Designing an antibody Fv against human RBM26

The starting design was an antibody Fv, the paired variable domains of a heavy chain (HC) and a light chain (LC). Its target was human RNA-binding protein 26 (RBM26), and at the outset it had no clearly defined place to sit on that protein. All structures and effects on binding described here came from computational prediction, not from laboratory measurement.

Target sequence: TKLELRKVPPELNNISKLNEHFSRFGTLVNLQVAYNGDPEGALIQFATYEEAKKAISSTEAVLNNRFIKVYWHRE

Starting design: VH: QVQLQESGAGLVKPSETLSLTCGVAGGSFSGYYLSWIRQPPGKGLEWIGEIYHSGSTSYNPSLKSRVTISVDTSKSQFSLKLSSVTAADTAVYYCARLGYSYFPSWGYFDYWGQGTLVTVSS VL: DIQMTQSPSILSASVGDRVTITCRASQSISSWLAWYQQKPGKAPTLVIYDASSLESGVPSRFSGTESGTEFTLTISSLQPDDFATYYCQQYDSYPLTFGQGTKLEIK

Modelled complex:
Amino acid sequence: TKLELRKVPPELNNISKLNEHFSRFGTLVNLQVAYNGDPEGALIQFATYEEAKKAISSTEAVLNNRFIKVYWHRE
Amino acid sequence: QVQLQESGAGLVKPSETLSLTCGVAGGSFSGYYLSWIRQPPGKGLEWIGEIYHSGSTSYNPSLKSRVTISVDTSKSQFSLKLSSVTAADTAVYYCARLGYSYFPSWGYFDYWGQGTLVTVSS
Amino acid sequence: DIQMTQSPSILSASVGDRVTITCRASQSISSWLAWYQQKPGKAPTLVIYDASSLESGVPSRFSGTESGTEFTLTISSLQPDDFATYYCQQYDSYPLTFGQGTKLEIK
């Protein structure tokens, strides 16, 4: 249900930009910028696994930057 | 098989706008990033920028103030406009395709057009 | 911007030789590096992607390796068709950048 982003340019790593992109896939229940002290990192949490799976499987570039990496988050 | 072909004027006067079109045939236009890349005679390659079929663009910062890339999905074409050209803009211009966007680390060019020389001279 | 520095600029070699071309990135790029071959008057063609993966249809005499920020293209036994200019290209981040090229010439 949680996705971790890496290599997000700091100027795009804000709540409004990430919400704009990821809310298309489902309901966001948690969104953290600069995750774990990484200014290029973010955490995105969806209400359901299916919504998170839809987001990570999307062919659309995150924030119009195809080098932003999306991973399943490890606890 | 995917084929890309550049077209446009081969001679452009200084201070005017360079304008090229790339036609995409023999395959799907959708789902691909398309780029313009240039090579001055006898020199190396420079990435100009790219466009996705949605119209989303990313440009080389060195050229961003002068470059516009656009797409016409109904014609399976995308275009380059480079304004305020000088002799330094003389180059062979290539259009090229990147792989599917669902492979975000896939940033290499699998298909290239033949290239078209654009000369900037008064 | 990530600078890609190739060496040598010109390499003279004979058919049958083992040749190596190196490319150094100005910062870590993981394995996100491609090698292209370009013959005079032609567009570049892809040889190696992801630092070490051989593109379909490319002869097995071509190989790629990486160590830190240095990347090497090797041709194990040079053939007449291999005389060309070779470019590396990184795709770790915008803008996409190329090395300046290595011209491989017949000795």
């Amino acid at each position: 249900t949680k996705l971790e982003l890496r290599k997000v340019p700091p100027e795009l790593n804000n709540i409004s930009k990430l919400n704009e992109h990821f809310s298309r896939f489902g309901t966001l229940v948690n969104l953290q910028v600069a995750y774990n002290g990484d200014p290029e990192g973010a955490l995105i949490q969806f209400a359901t696994y299916e919504e998170a799976k839809k987001a990570i499987s999307s062919t659309e570039a995150v924030l119009n930057n195809r080098f932003i990496k999306v991973y399943w988050h490890r606890e | 098989q995917v084929q890309l072909q550049e077209s446009g004027a081969g001679l452009v006067k200084p201070s005017e706008t360079l304008s090229l079109t790339c036609g995409v045939a023999g395959g799907s236009f959708s789902g691909y990033y398309l780029s313009w890349i240039r090579q001055p005679p006898g020199k190396g390659l420079e990435w100009i920028g790219e466009i996705y079929h949605s119209g989303s663009t990313s440009y080389n910062p060195s050229l961003k103030s002068r470059v516009t890339i656009s797409v016409d999905t109904s014609k399976s074409q995308f275009s380059l406009k480079l304004s305020s050209v000088t002799a330094a803009d003389t180059a062979v211009y290539y259009c090229a395709r990147l792989g599917y966007s669902y492979f975000p680390s896939w940033g290499y060019f699998d298909y290239w057009g033949q290239g078209t020389l654009v000369t900037v001279s008064s | 911007d990530i600078q890609m520095t190739q060496s040598p600029s010109i390499l003279s070699a004979s058919v049958g030789d083992r040749v190596t071309i190196t490319c150094r990135a100005s910062q870590s790029i993981s394995s996100w590096l491609a090698w292209y071959q370009q013959k005079p008057g032609k567009a570049p063609t892809l040889v190696i992607y992801d630092a070490s993966s051989l593109e379909s249809g490319v002869p097995s005499r071509f190989s790629g390796t990486e160590s830190g920020t240095e990347f090497t293209l090797t041709i194990s036994s040079l053939q007449p068709d291999d005389f060309a200019t070779y470019y590396c290209q990184q795709y770790d981040s915008y803008p996409l950048t190329f090395g300046q090229g290595t011209k491989l010439e017949i000795k």

Residues are numbered sequentially along each chain shown, not by an antibody numbering scheme. Each round tested replacements in the reference, meaning the best design up to that point.

1. The first round combined HC L98Q and HC Y102H, both in CDR-H3, with LC S93Y in CDR-L3. Because the starting design lacked a settled position, the old residues had no assignable partners. The way I read the prediction, this trio was a non-event for binding. Two more polar side chains in one loop and a new aromatic ring in the other left the placement just as uncertain, and the starting design remained the reference.

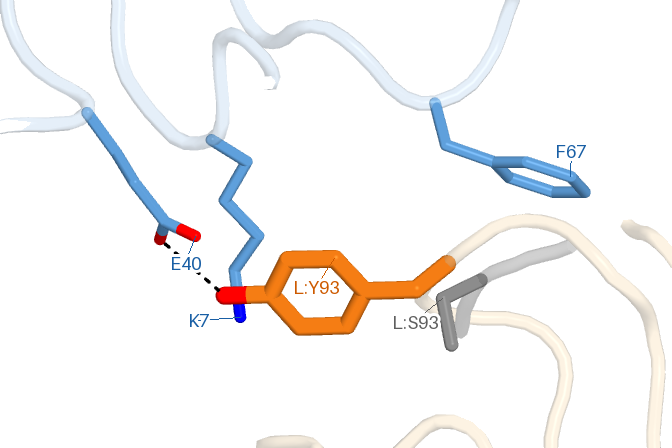
LC S93Y is shown with target K7, E40 and F67, the old side chain in gray, the new one in orange and the target residues in blue. Here and below, any dashes link polar atoms that lie close in one sampled model; the discussion ignores those that don't recur across predictions.

2. This round introduced HC L34W in CDR-H1, HC S58N in CDR-H2 and LC Q27R in CDR-L1, again at positions without known contacts. In the model, these replacements rendered the binder no more or less sticky toward the target. The bulkier ring, the amide and the positive charge did not yield a dependable arrangement. The variant nevertheless became the reference, so all three replacements were carried forward.

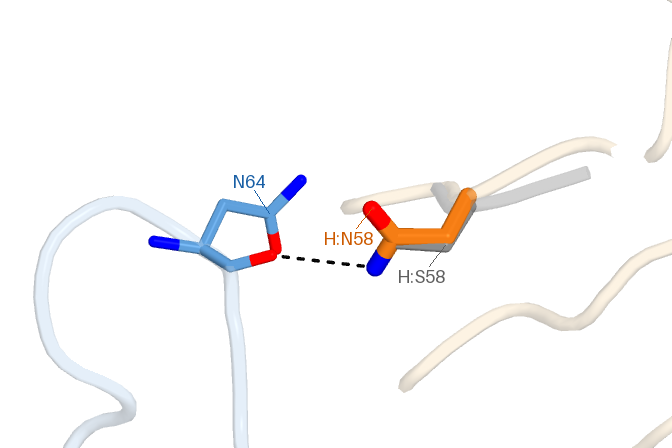
HC S58N is shown with target N64.

3. LC R27Q restored the original glutamine, while LC Y94W enlarged an aromatic side chain in CDR-L3. Neither old residue had an identifiable partner. The variant's predicted binding paralleled the poor showing of the reference. Its position on the target was still unresolved, so the fit of the larger ring could not be judged, and neither replacement was kept.

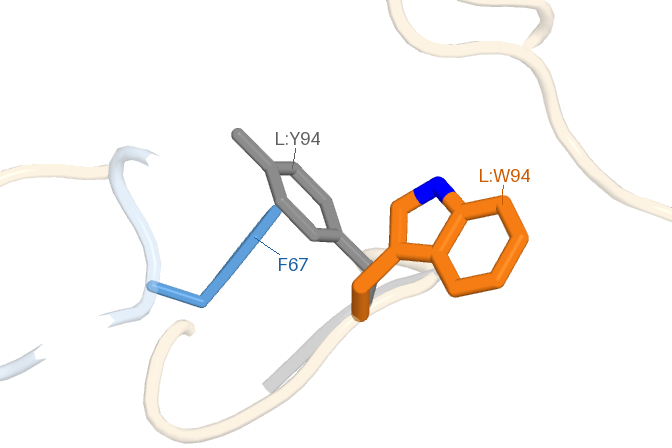
LC Y94W is shown with target F67, with the old binder laid onto the new pose.

4. HC F103I exchanged an aromatic ring in CDR-H3 for a branched aliphatic side chain, alongside LC R27Q. What the old residues touched was unknown. As I see the computed result, the pair neither helped nor hurt binding. Reshaping this hydrophobic side chain produced no reliable contacts to interpret, and the reference stood.

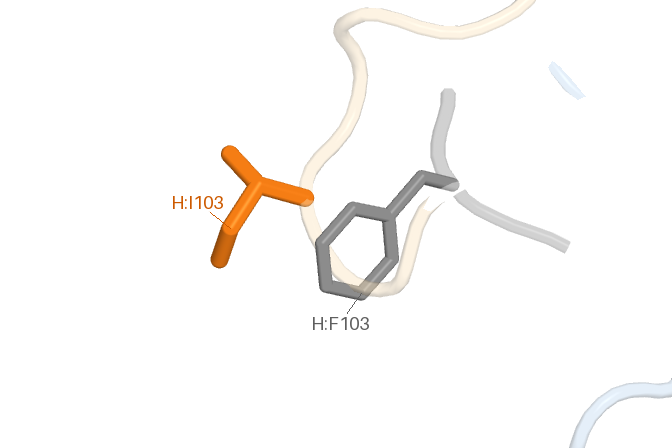
HC F103I is shown with the old binder overlaid on the new pose and no target residue near enough to draw.

5. HC H53R put a long, positively charged side chain into CDR-H2, again with LC R27Q. Neither outgoing residue had a defined role at the interface. These replacements left the binder's modelled stickiness as low as before. The model still could not place the Fv with any certainty, and the variant was set aside.

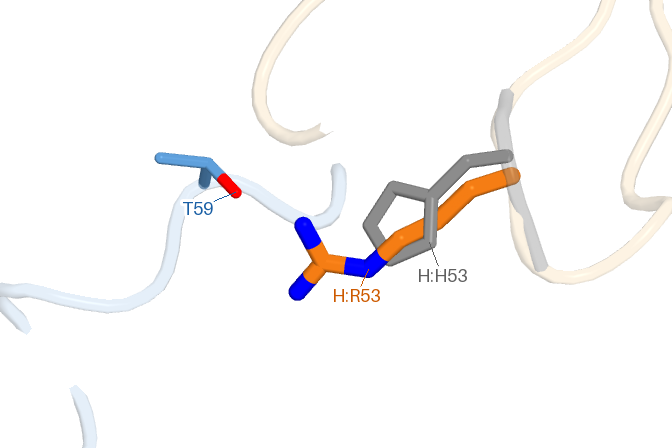
HC H53R is shown with target T59, with the old binder superimposed on the new pose.

6. LC R27Q was next paired with LC D50E, which lengthened an acidic side chain in CDR-L2 by one methylene group. No partners could be named for the old residues. The variant's expected binding was on a par with that of the reference. Extending the reach of the same charge brought no well-defined complex, and the reference was unchanged.

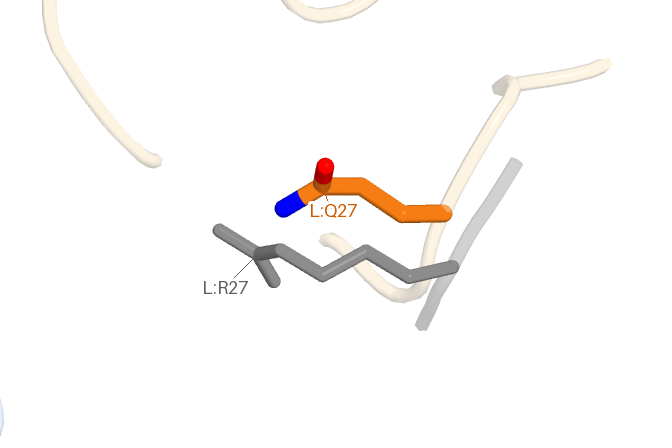
LC R27Q is shown with no target residue close enough to appear.

7. LC R27Q and LC S93R together moved an arginine, in effect, from CDR-L1 to CDR-L3. Neither old residue had an established contact. The way I read the prediction, this pair was a gain for binding. The Fv now took up a defined position, in which LC R93 formed a salt bridge with target E40 and LC Q27 made no lasting contact. Pairing a positive guanidinium group with a negative carboxylate plausibly helped orient the binder, especially as LC R27Q had brought no gain in other combinations, though LC S93R was not tested alone. This variant became the reference.

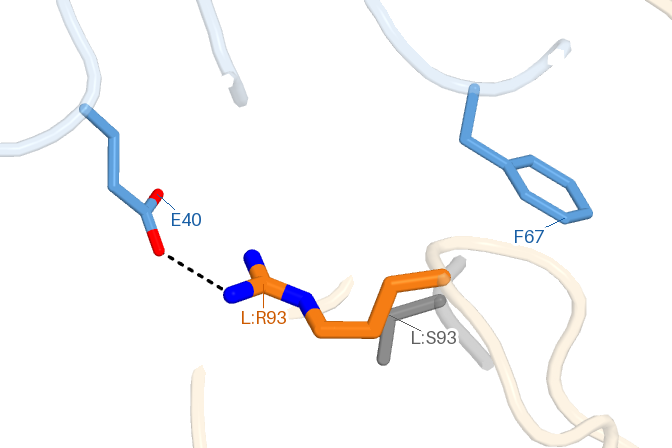
LC S93R is shown with target E40 and F67.

8. HC L98E replaced a leucine that only grazed target R66, and LC R93S removed the arginine paired with target E40. In the model, these changes rendered the binder less sticky toward the target. The defined placement was lost. A glutamate near an arginine might look attractive, but no dependable salt bridge to target R66 emerged. The missing link to target E40 could explain the decline, as could the cost of stripping water from a new charge. The reference was retained.

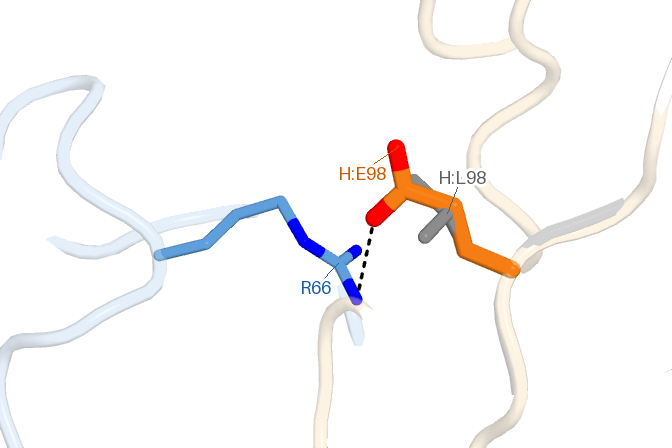
HC L98E is shown with target R66, with the old binder laid onto the new pose.

9. HC P104G changed a CDR-H3 proline that had no consistent target contact, while LC R93S took away the partner of target E40. The variant's predicted binding underperformed the reference. It no longer settled in one place on the target. Glycine allows far more backbone motion than proline, so a looser loop may have compounded the loss of the salt bridge, but the two effects could not be separated. Neither replacement went forward.

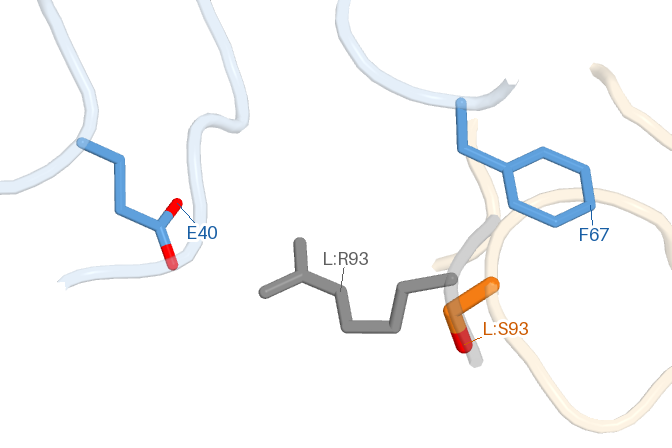
LC R93S, made here alongside HC P104G, is shown with target E40 and F67.

10. LC S30D added a negative charge in CDR-L1, where the serine had no regular partner, and LC R93S again removed the side chain that reached target E40. To my eye, the computed outcome was a loss for binding. The position of the Fv became uncertain once more. Whatever the aspartate did by itself, it apparently could not stand in for the arginine, and the reference stayed.

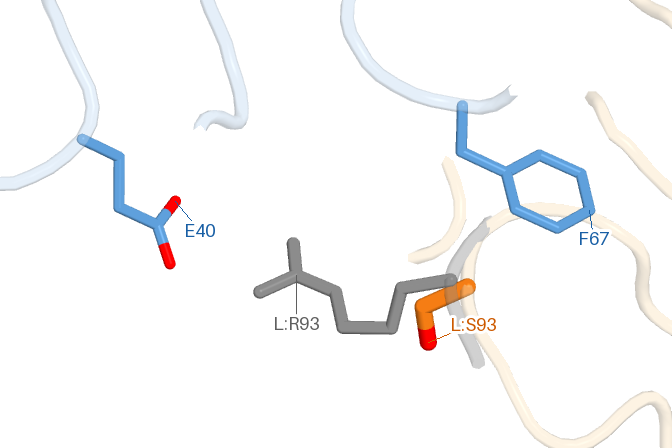
LC R93S, made here alongside LC S30D, is shown with target E40 and F67.

11. HC S105D changed a CDR-H3 serine that had hydrogen-bonded to the backbone of target R66. In the prediction, this replacement rendered the binder stickier toward the target. The aspartate formed a salt bridge with target K69, a strand residue at a site otherwise made of loops. As the only change, it could be credited with the gain, probably because a charged pair served better here than the neutral hydrogen bond. The variant became the reference.

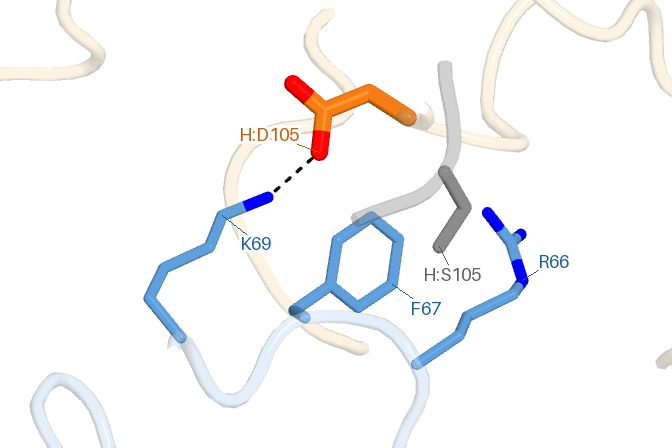
HC S105D is shown with target R66, F67 and K69.

12. HC F103L was combined with HC D105S and LC R93S. The phenylalanine had no persistent contact, whereas the aspartate and arginine paired with target K69 and E40, respectively. The variant's modelled binding fell far below that of the reference. No trustworthy placement remained. Losing both salt bridges was a likely cause, though the leucine may also have altered the shape of CDR-H3. The variant was discarded.

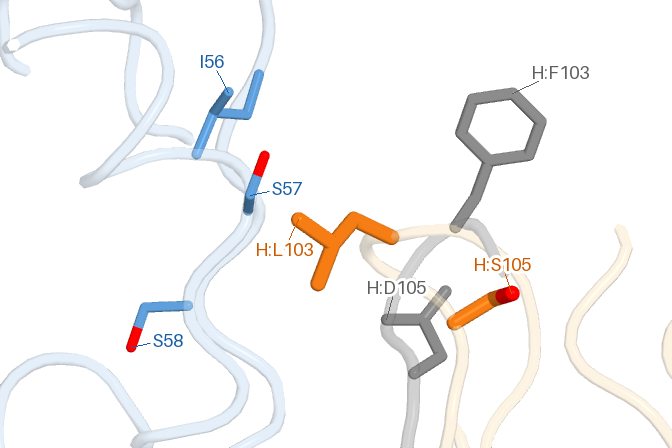
HC F103L and HC D105S are shown with target I56, S57 and S58, with the old binder overlaid on the new pose.

13. HC Y102G removed a CDR-H3 ring that had no stable hold on the target, while HC D105S and LC R93S removed the partners of target K69 and E40. As I read the model, the combination was a loss for binding. The complex again became ill-defined, in keeping with a role for the two charged pairs. The contacts did not explain why the decline was smaller than in round 12. The reference was kept.

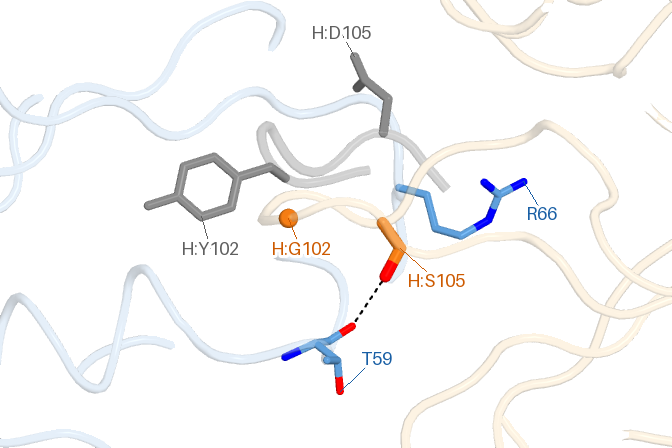
HC D105S and HC Y102G are shown with target T59 and R66, with the old binder superimposed on the new pose.

14. HC L98H replaced a leucine that, in this reference, rested against target R66. It came with HC D105S and LC R93S, at the positions bridging to target K69 and E40. In the prediction, the three probably rendered the binder less sticky, although the result carried some doubt. The variant had no reliable position, and the effect of a more polar ring beside target R66 could not be told apart from that of the lost charges. The reference did not change.

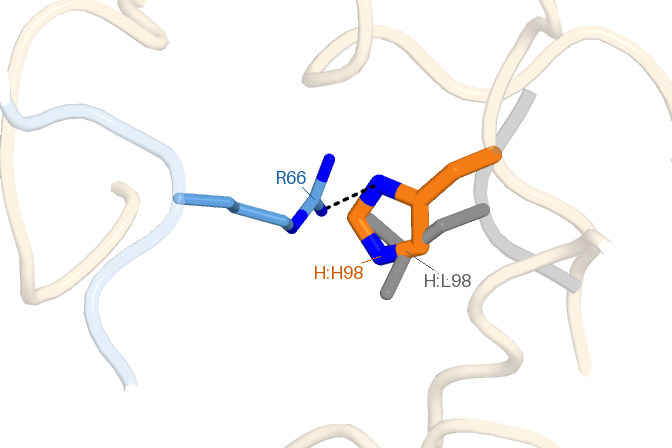
HC L98H is shown with target R66.

The best design overall was the one from round 11. It differed from the start by HC L34W, HC S58N, HC S105D and LC S93R. Its predicted binding was far better than that of the starting design, yet its modelled interface was still weak.

Final design: VH: QVQLQESGAGLVKPSETLSLTCGVAGGSFSGYYWSWIRQPPGKGLEWIGEIYHSGSTNYNPSLKSRVTISVDTSKSQFSLKLSSVTAADTAVYYCARLGYSYFPDWGYFDYWGQGTLVTVSS VL: DIQMTQSPSILSASVGDRVTITCRASQSISSWLAWYQQKPGKAPTLVIYDASSLESGVPSRFSGTESGTEFTLTISSLQPDDFATYYCQQYDRYPLTFGQGTKLEIK

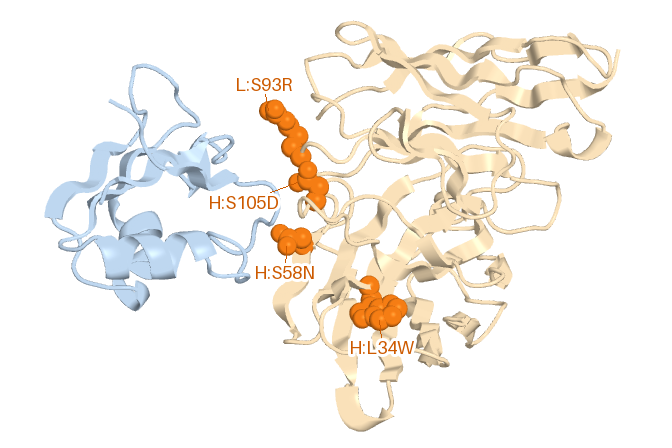
The whole final complex is shown with the target in pale blue, the binder in pale orange and the side chains that differ from the start as orange spheres.

For this target, the predictions favored complementary charges at specific positions. The clearest case was an acidic side chain at HC 105, facing target K69. A long basic side chain at LC 93, facing target E40, was present in every design that had a defined position, although it was never varied alone. Two original acidic residues completed the pattern: HC E50 formed a salt bridge with target R66, and LC D92 held target K7 through both a salt bridge and a backbone hydrogen bond.

Around these charges, the favored design offered aromatic or aliphatic surfaces and hydrogen-bonding groups to the target's loops. HC Y33 and HC L98 lay against target R66, which also had a backbone hydrogen bond with HC W106. LC Y94 and LC L96 covered target F67, with the tyrosine also meeting target N65. Target N64 was engaged by a backbone hydrogen bond with HC T57, and its own backbone was hydrogen-bonded by HC N58. These roles were read from the modelled structure, and no individual benefit was shown for HC N58 or HC W34.

The predictions argued chiefly against giving up the charges at LC 93 and HC 105, since no accompanying replacement made up for their removal. They also gave no encouragement to polar or charged side chains at HC 98, or to reshaping HC 102 to 104, though those changes were only tried in combination. What they favored was an arginine toward target E40, an aspartate toward target K69, and intact packing around target R66 and F67.